The target is the tail fiber assembly protein from Enterobacteriaceae.

Target sequence: MNTYKFSSNIFYPYALEQDYRAAGTWPDDGCDVSDAVYREFTAEPPPGKMRITGVDGMPAWQALPPLTKEQLVNLMEQQRQMLRSKADLEISWRQDAADAGMITEKEMAELALWKTYRVLVMRLDSSTVPKIIWPSLPETINN

Starting minibinder: GKTRFEELFDKASDRVSGNPLAKLLFNLYRPQIEKLYDALKKEKGYSEAAIDHLIDEALIQAVGLARNYARLQ

The two are predicted to dock like this:
Amino acid sequence: MNTYKFSSNIFYPYALEQDYRAAGTWPDDGCDVSDAVYREFTAEPPPGKMRITGVDGMPAWQALPPLTKEQLVNLMEQQRQMLRSKADLEISWRQDAADAGMITEKEMAELALWKTYRVLVMRLDSSTVPKIIWPSLPETINN
Amino acid sequence: GKTRFEELFDKASDRVSGNPLAKLLFNLYRPQIEKLYDALKKEKGYSEAAIDHLIDEALIQAVGLARNYARLQ
């Protein structure tokens, strides 16, 4: 029993065939597939694999391609924002303590380390992906 | 509230919520899937069910890709 048509790496349900035909996008090509095939290829992929359209027009597992430069740049920018936000938090209250005349010697040293860390994080060049070396998070002086 | 796209995206995002790197990687796919959703909403003849299914297909693939890329790191 076939409940889906697989075409161009998409499973089109026959239950919605008329909807897709009304939109003019029901595929002219493709292969009818069973629920079992649909469930296999919409479940968790095998490690290191991604779904493609195989040479026979059926779904198949292919080795995962490397991330594109655009994807790596976007990932780096998200990581930068996380690290920047952490540094902002650690600096903000320590700077407040300094401004209030309440900062301890340990906190003053940590403030300087976090400020240096934030500068290094913001100076990383996203165009150098995938060879990004994130600076290490600061450690306390009294470690 | 949430738009229909946000509901679908957030539901799929729960499948990677236990892995911070997979969550970051999954978020890389949001712009192109949201663009697809917006394009489908503008087309005549698409039912809500057809749109939901196409978006779910894209999100299922993005979850699997994000999880597998996270394992490589």

All structures and binding outcomes here came from computation, and none was measured.

Trial 1 changed the binder's Lys44 to Leu and Asn68 to Asp. Lys44, in a loop, only grazed the target's Ala23, while Asn68, on helix 3, lay against the target's Pro47 and hydrogen bonded to its backbone at Pro46 and Lys49. The pair badly underperformed in silico, and the starting design remained the parent. No reliable complex emerged. Asp lacks a side-chain hydrogen bond donor, which may have mattered, although the edits were not separated.

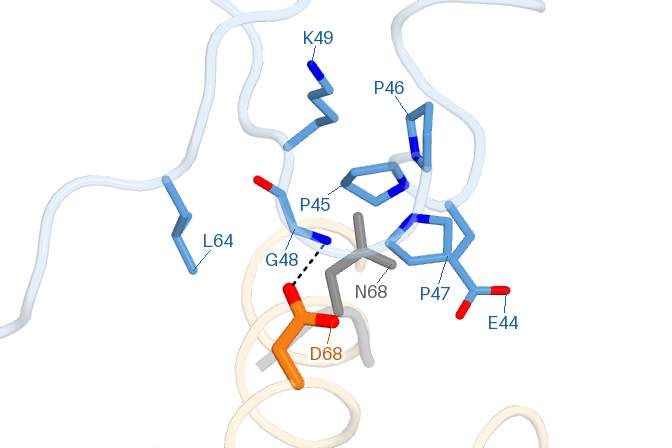
Asn68 to Asp near the target's Pro46, Pro47 and Lys49, with the old side chain gray, the new one orange and target residues blue. These views use one predicted model apiece and draw its polar contacts as dashes; a bond that most other predictions lack is treated as absent in the text.

Trial 2 made two helix 3 edits, Leu54 to Val and Ile60 to Leu. The old side chains rested on the target's Tyr20 and Thr42, respectively. Predicted affinity was far lower, and the parent stayed. The binder could not be placed with confidence. Val is shorter than Leu and less comfortable in a helix, so it may have fitted poorly against the tyrosine.

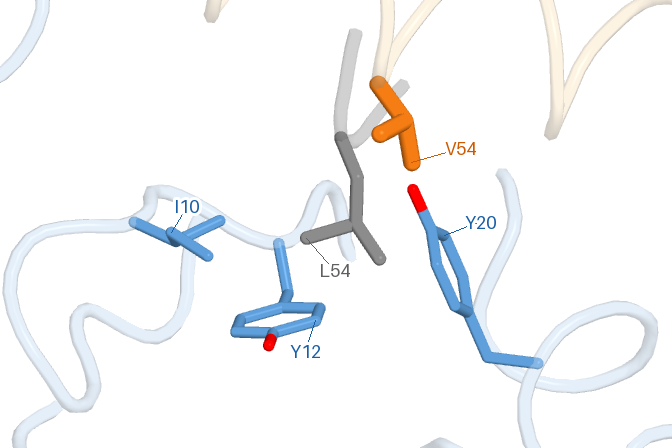
Leu54 to Val, with the target's Ile10, Tyr12 and Tyr20.

Trial 3 changed Tyr29 to Phe, at a helix 2 position with no consistent target contact. It ranked about level with the parent and was not kept. Phe made no lasting contact either, suggesting that the hydroxyl contributed little. The binder's Ile60 lost touch with the target's Thr42 at no apparent cost.

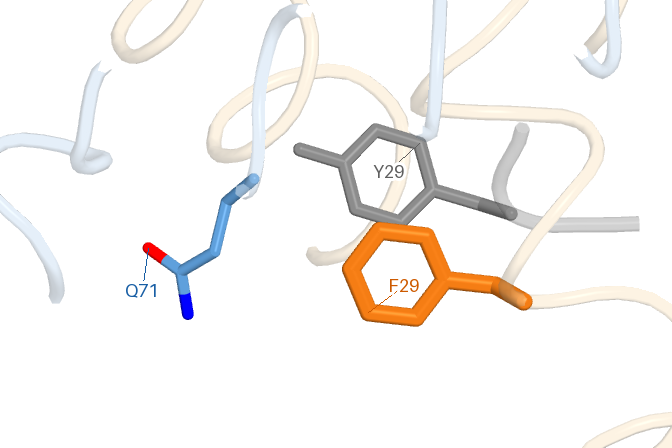
Tyr29 to Phe, with the target's Gln71.

Trial 4 combined Ala49 to Lys with Asn68 to Gln. Ala49, on helix 3, touched the target's Leu16, and Asn68 bonded to the backbone of the target's proline-rich loop. This design outperformed the parent in silico and replaced it. The new Lys kept the Leu16 contact. Gln68 hydrogen bonded to the target's Glu44 and the backbone of Pro45 and Gly48, and nestled against its Pro45, Pro47 and Leu64. The binder's His53 also gained a hydrogen bond to the target's Tyr20. A longer amide plausibly suited the loop better, but the gain belonged to the pair.

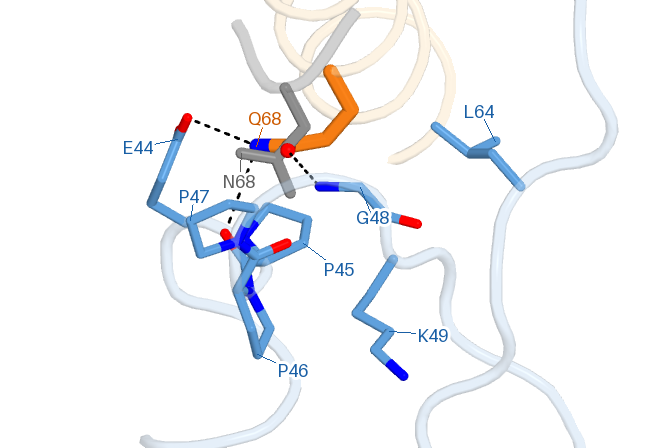
Asn68 to Gln, with the target's loop from Glu44 to Lys49 and its Leu64.

Trial 5 changed Ser47 to Asp and Lys49 to Arg. Ser47, in the loop before helix 3, hydrogen bonded to the target's Asp19, and Lys49 touched its Leu16. The edits were predicted to impair binding severely and were dropped. Arg49 kept the Leu16 contact and formed a salt bridge with Asp19, but Asp47 put a negative charge beside that same carboxylate. Repulsion probably outweighed the new bridge.

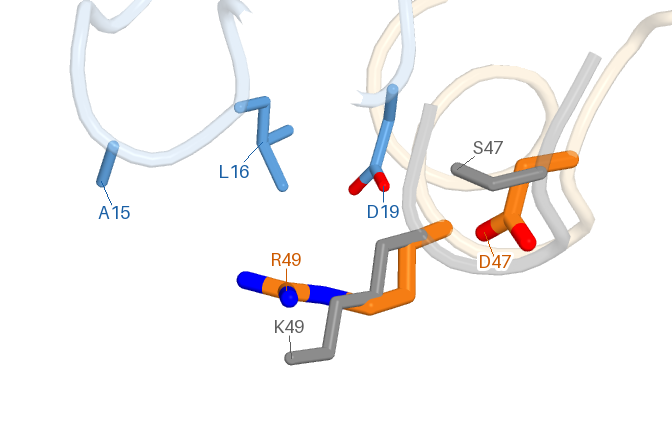
Ser47 to Asp and Lys49 to Arg, with the target's Ala15, Leu16 and Asp19.

In trial 6, the edits were Leu54 to Glu and Gln68 to Tyr. Leu54 sat against the target's Ile10 and Tyr20, while Gln68 held the proline-rich loop. The variant ranked far below the parent and was set aside. It gave no trustworthy binding geometry. A charge in a hydrophobic contact and a bulky ring replacing an amide were both plausible causes.

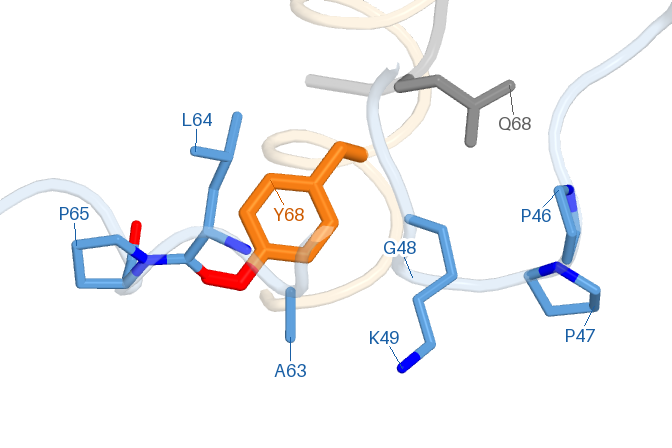
Gln68 to Tyr, with the target's Pro46 to Lys49 and Ala63 to Pro65.

Trial 7 paired Leu25 to Trp with Glu57 to Gln. Leu25, on helix 2, touched the target's Leu75. Glu57, on helix 3, lay against the target's Ile10, hydrogen bonded to the Phe11 backbone and formed a salt bridge with Arg51. The changes were expected to reduce affinity sharply, so the parent stood. The complex was too uncertain to read. Gln would forfeit the charge pairing, and Trp may have crowded the contact between helices.

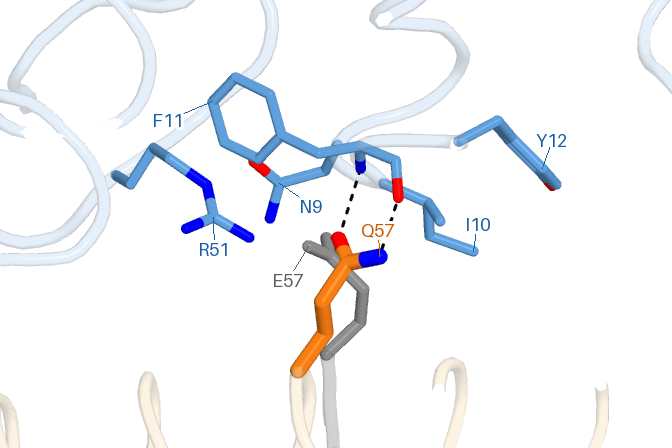
Glu57 to Gln, with the target's Asn9 to Tyr12 and Arg51.

Trial 8 made the single edit Tyr69 to Asp. This helix 3 tyrosine covered the target's Leu64 and Leu67 and hydrogen bonded to its Pro65 backbone. Predicted affinity fell steeply, and Tyr was retained. Asp touched only Leu67, and the binder shifted, its Tyr46 leaving the target's Thr25 and its His53 leaving Leu16 and Tyr20. A short, charged side chain probably could not replace the ring on this hydrophobic patch.

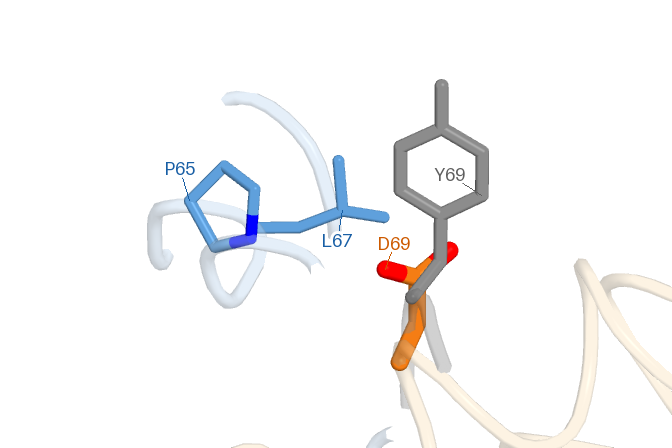
Tyr69 to Asp by the target's Pro65 and Leu67, with the old binder overlaid on the new pose.

Trial 9 changed Glu57 to Arg and Gln68 to Arg, at the positions that engaged the target's Arg51 and proline-rich loop, respectively. It underperformed by a wide margin in silico and was discarded. No dependable placement was found. Arg57 would face a like charge, and Arg68 may have been too long for the loop.

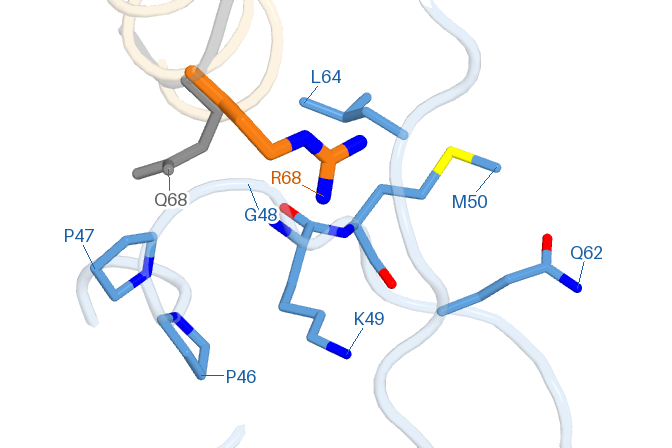
Gln68 to Arg near the target's Pro46 to Met50 and Leu64, with the variant overlaid on the earlier pose.

Trial 10 changed only Glu57 to Ser, again replacing the partner of the target's Ile10, Phe11 and Arg51. It ranked lower, leaving the parent in place. Ser made no persistent target contact, and the binder's Arg67 and Gln68 lost their bonds to the target's Glu44. This isolated edit suggested that the reach and charge of Glu helped seat helix 3.

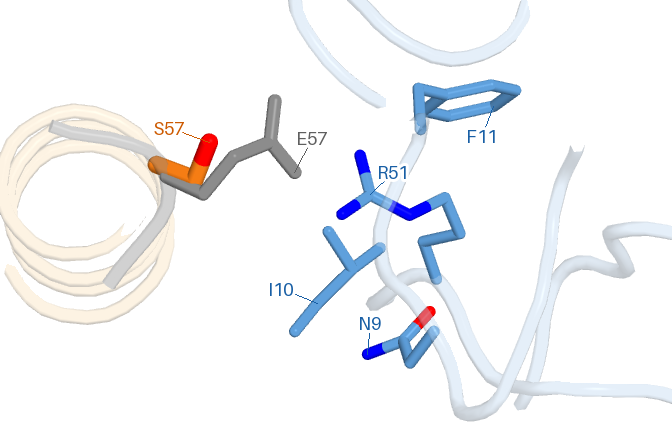
Glu57 to Ser, with the target's Asn9, Ile10, Phe11 and Arg51.

Trial 11 combined Leu54 to Gln with Tyr69 to Val. Leu54 had contacted the target's Ile10 and Tyr20, and Tyr69 its Leu64, Pro65 and Leu67. Predicted affinity was much lower, and neither edit was kept. The model could not settle on a complex. Making one hydrophobic contact polar while shrinking another probably removed too much support.

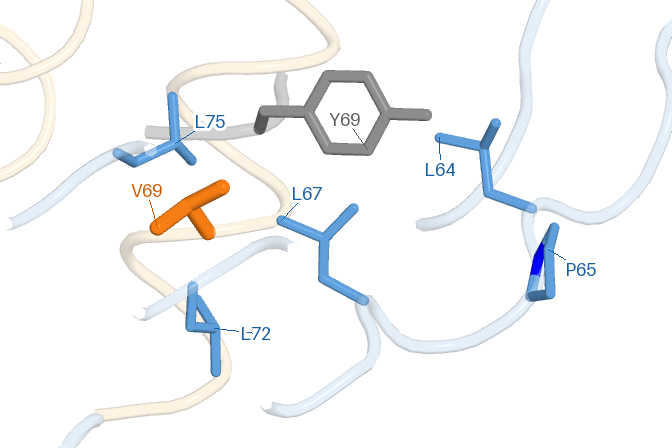
Tyr69 to Val, with the target's Leu64, Pro65, Leu67, Leu72 and Leu75.

Trial 12 paired Arg67 to Gln with Tyr69 to Val. Arg67, on helix 3, formed a salt bridge with the target's Glu44, and Tyr69 lay over the target's Leu64 and Leu67. The pair ranked far lower and was rejected. The binding mode was again unresolved. Val, like Asp, lacks the tyrosine's reach and broad face, which could explain all the results at position 69, though the lost charge at 67 may have contributed.

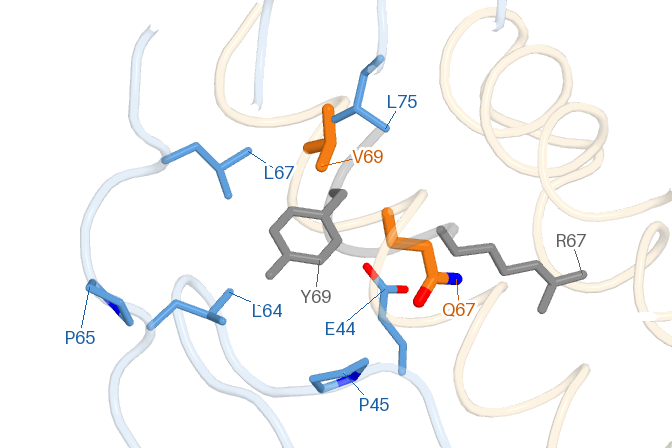
Arg67 to Gln and Tyr69 to Val, with the target's Glu44, Pro45, Leu64, Pro65 and Leu67.

Trial 13 changed Leu65 to Val and Gln68 to Phe. Leu65, on helix 3, leaned on the target's Met50, next to the loop that Gln68 bonded. The edits were predicted to impair binding heavily, and the parent was unchanged. No credible complex formed in the model. Phe cannot supply the amide's hydrogen bonds, and Val may have fallen short of Met50.

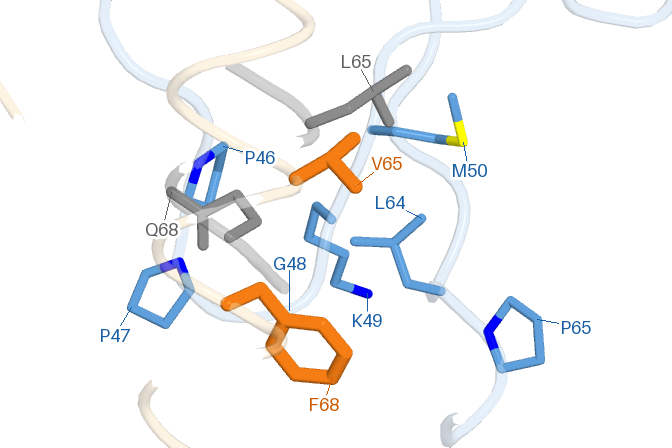
Leu65 to Val and Gln68 to Phe, with the target's Pro46 to Met50, Leu64 and Pro65.

Trial 14 made the single edit Ala50 to Leu. Ala50, on helix 3, touched the target's Tyr20 and hydrogen bonded to it through its own backbone. Predicted affinity was higher, and this became the parent. Leu50 spread across the target's Leu16, Asp19 and Tyr20. The binder's Lys49 gained a salt bridge to Asp19, while its Ser47 let go of that residue. The larger hydrophobic side chain probably filled space that Ala had left open.

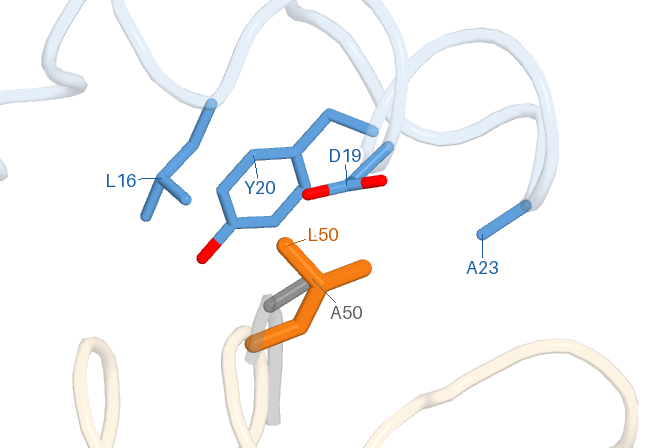
Ala50 to Leu, with the target's Leu16, Asp19, Tyr20 and Ala23.

Trial 15 changed Glu57 to Asp and Gln68 to Ser. Glu57 engaged the target's Ile10, Phe11 and Arg51, and Gln68 its Leu64 and the loop from Glu44 to Gly48. The design greatly underperformed in silico and was not carried forward. Asp57 only brushed Ile10 and Arg51. Ser68 touched Pro45 and bonded to the target's Gly48 and Lys49 backbone, but missed Glu44, Pro47 and Leu64. Length appeared to matter along with charge and polarity.

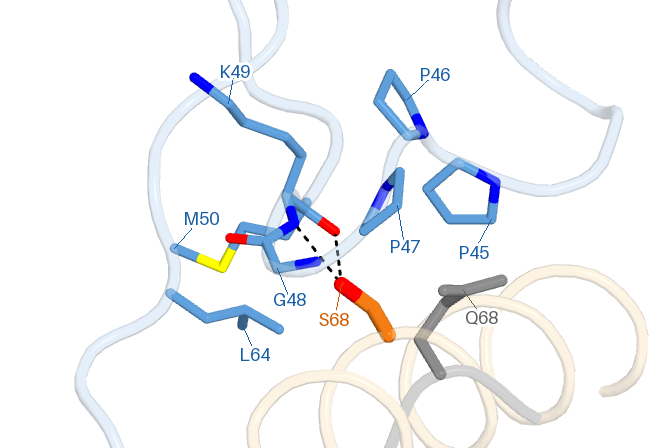
Gln68 to Ser, with the target's Pro45 to Met50 and Leu64.

Trial 16 combined Leu24 to Met with Tyr46 to Thr. Leu24, on helix 2, touched the target's Gln78 and Met82. Tyr46, in the loop, rested on the target's Ala23 and Thr25 and hydrogen bonded to the latter. The combination was expected to reduce affinity considerably, so the parent remained. Met24 contacted Gln78 and Gln79, whereas Thr46 scarcely reached Ala23 and lost Thr25. Removing the tyrosine seemed the likelier cause.

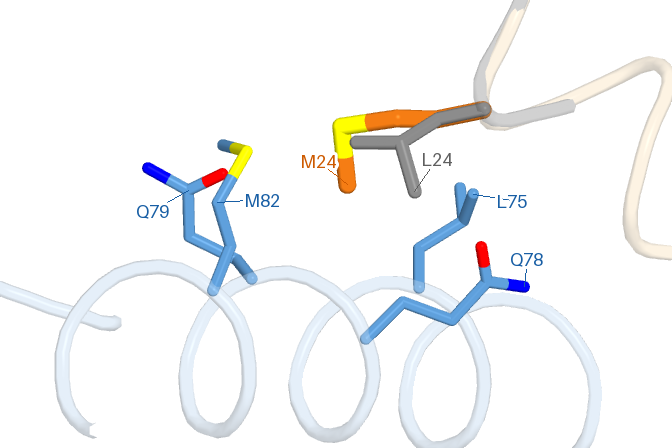
Leu24 to Met, with the target's Leu75, Gln78, Gln79 and Met82.

Trial 17 changed Leu54 to Trp and Glu57 to Asp. Both old residues touched the target's Ile10, with Leu54 also meeting Tyr20 and Glu57 meeting Phe11 and Arg51. The variant ranked far lower and was dropped. Its position on the target was uncertain. Asp had already looked too short at 57, and Trp may have been too large at 54.

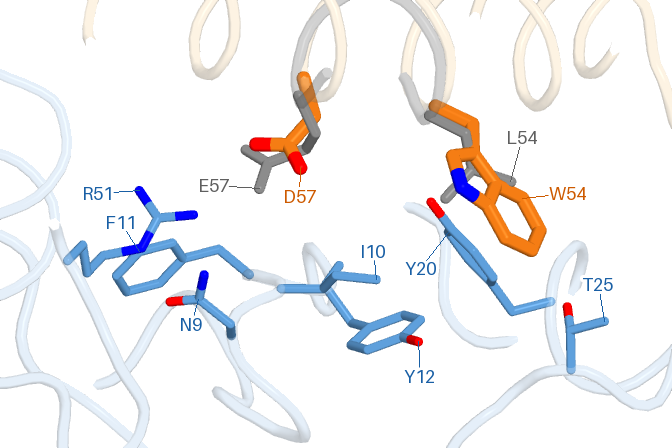
Leu54 to Trp and Glu57 to Asp, with the target's Asn9 to Tyr12, Tyr20 and Arg51.

Trial 18 paired Leu24 to Met with Gly64 to Leu. Leu24 contacted the target's Gln78 and Met82, and Gly64, on helix 3, hardly touched the target's Pro45. The pair was predicted to improve binding and was kept. Met24 lay along the target's Leu75, Gln78, Gln79 and Met82, with its backbone bonded to Gln78. The binder's new Leu64 covered the target's Ala43, Glu44 and Pro45. Leu probably filled a gap and steadied the helix, though neither edit was tested alone. Met24's presence here also pointed to Thr46 as the problem in trial 16.

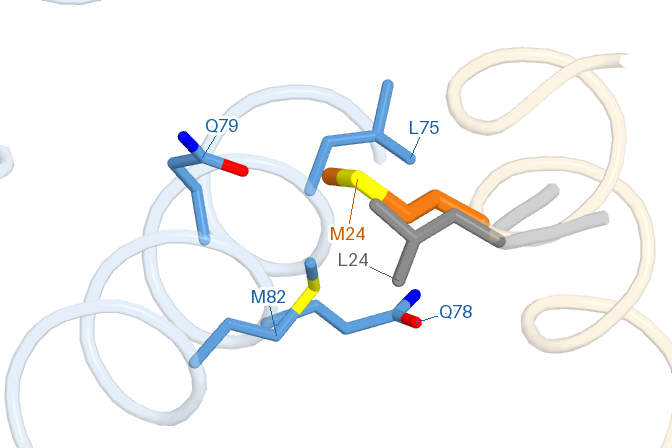
Leu24 to Met, with the target's Leu75, Gln78, Gln79 and Met82.

That design was the best overall, with a confidently modelled interface and a rank far above the start. It carried Leu24 to Met, Ala49 to Lys, Ala50 to Leu, Gly64 to Leu and Asn68 to Gln.

Final sequence: GKTRFEELFDKASDRVSGNPLAKMLFNLYRPQIEKLYDALKKEKGYSEKLIDHLIDEALIQAVLLARQYARLQ

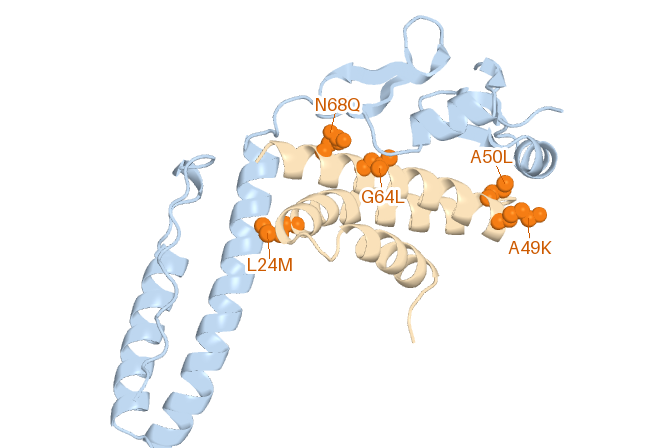
The whole final complex, with the target pale blue, the binder pale orange and the side chains that differ from the start as orange spheres.

The predictions favored a binder whose helix 3 carried most of the interface. Single edits gave the clearest support for Leu50 against the target's Leu16 and Tyr20, Glu57 reaching its Arg51 and Phe11 backbone, and Tyr69 over its Leu64 and Leu67.

Paired edits suggested a medium-sized hydrophobic side chain at binder positions 54, 64 and 65, a long neutral amide at 68 for the proline-rich loop, and Tyr46 against the target's Thr25. The favored design also set Lys49 and Arg67 opposite the target's Asp19 and Glu44, His53 against its Phe11 and Tyr20, and Met24, Leu25 and Leu28 along the target helix bearing Leu75.

The predictions disfavored shortening Glu57 or Tyr69. With less certainty, they also argued against like charges facing the target's Asp19 or Arg51, polar or bulky replacements for Leu54, and aromatic, charged or very short side chains at 68. Each gain came from enlarging side chains, or rearranging their reach, while keeping the main polar anchors engaged.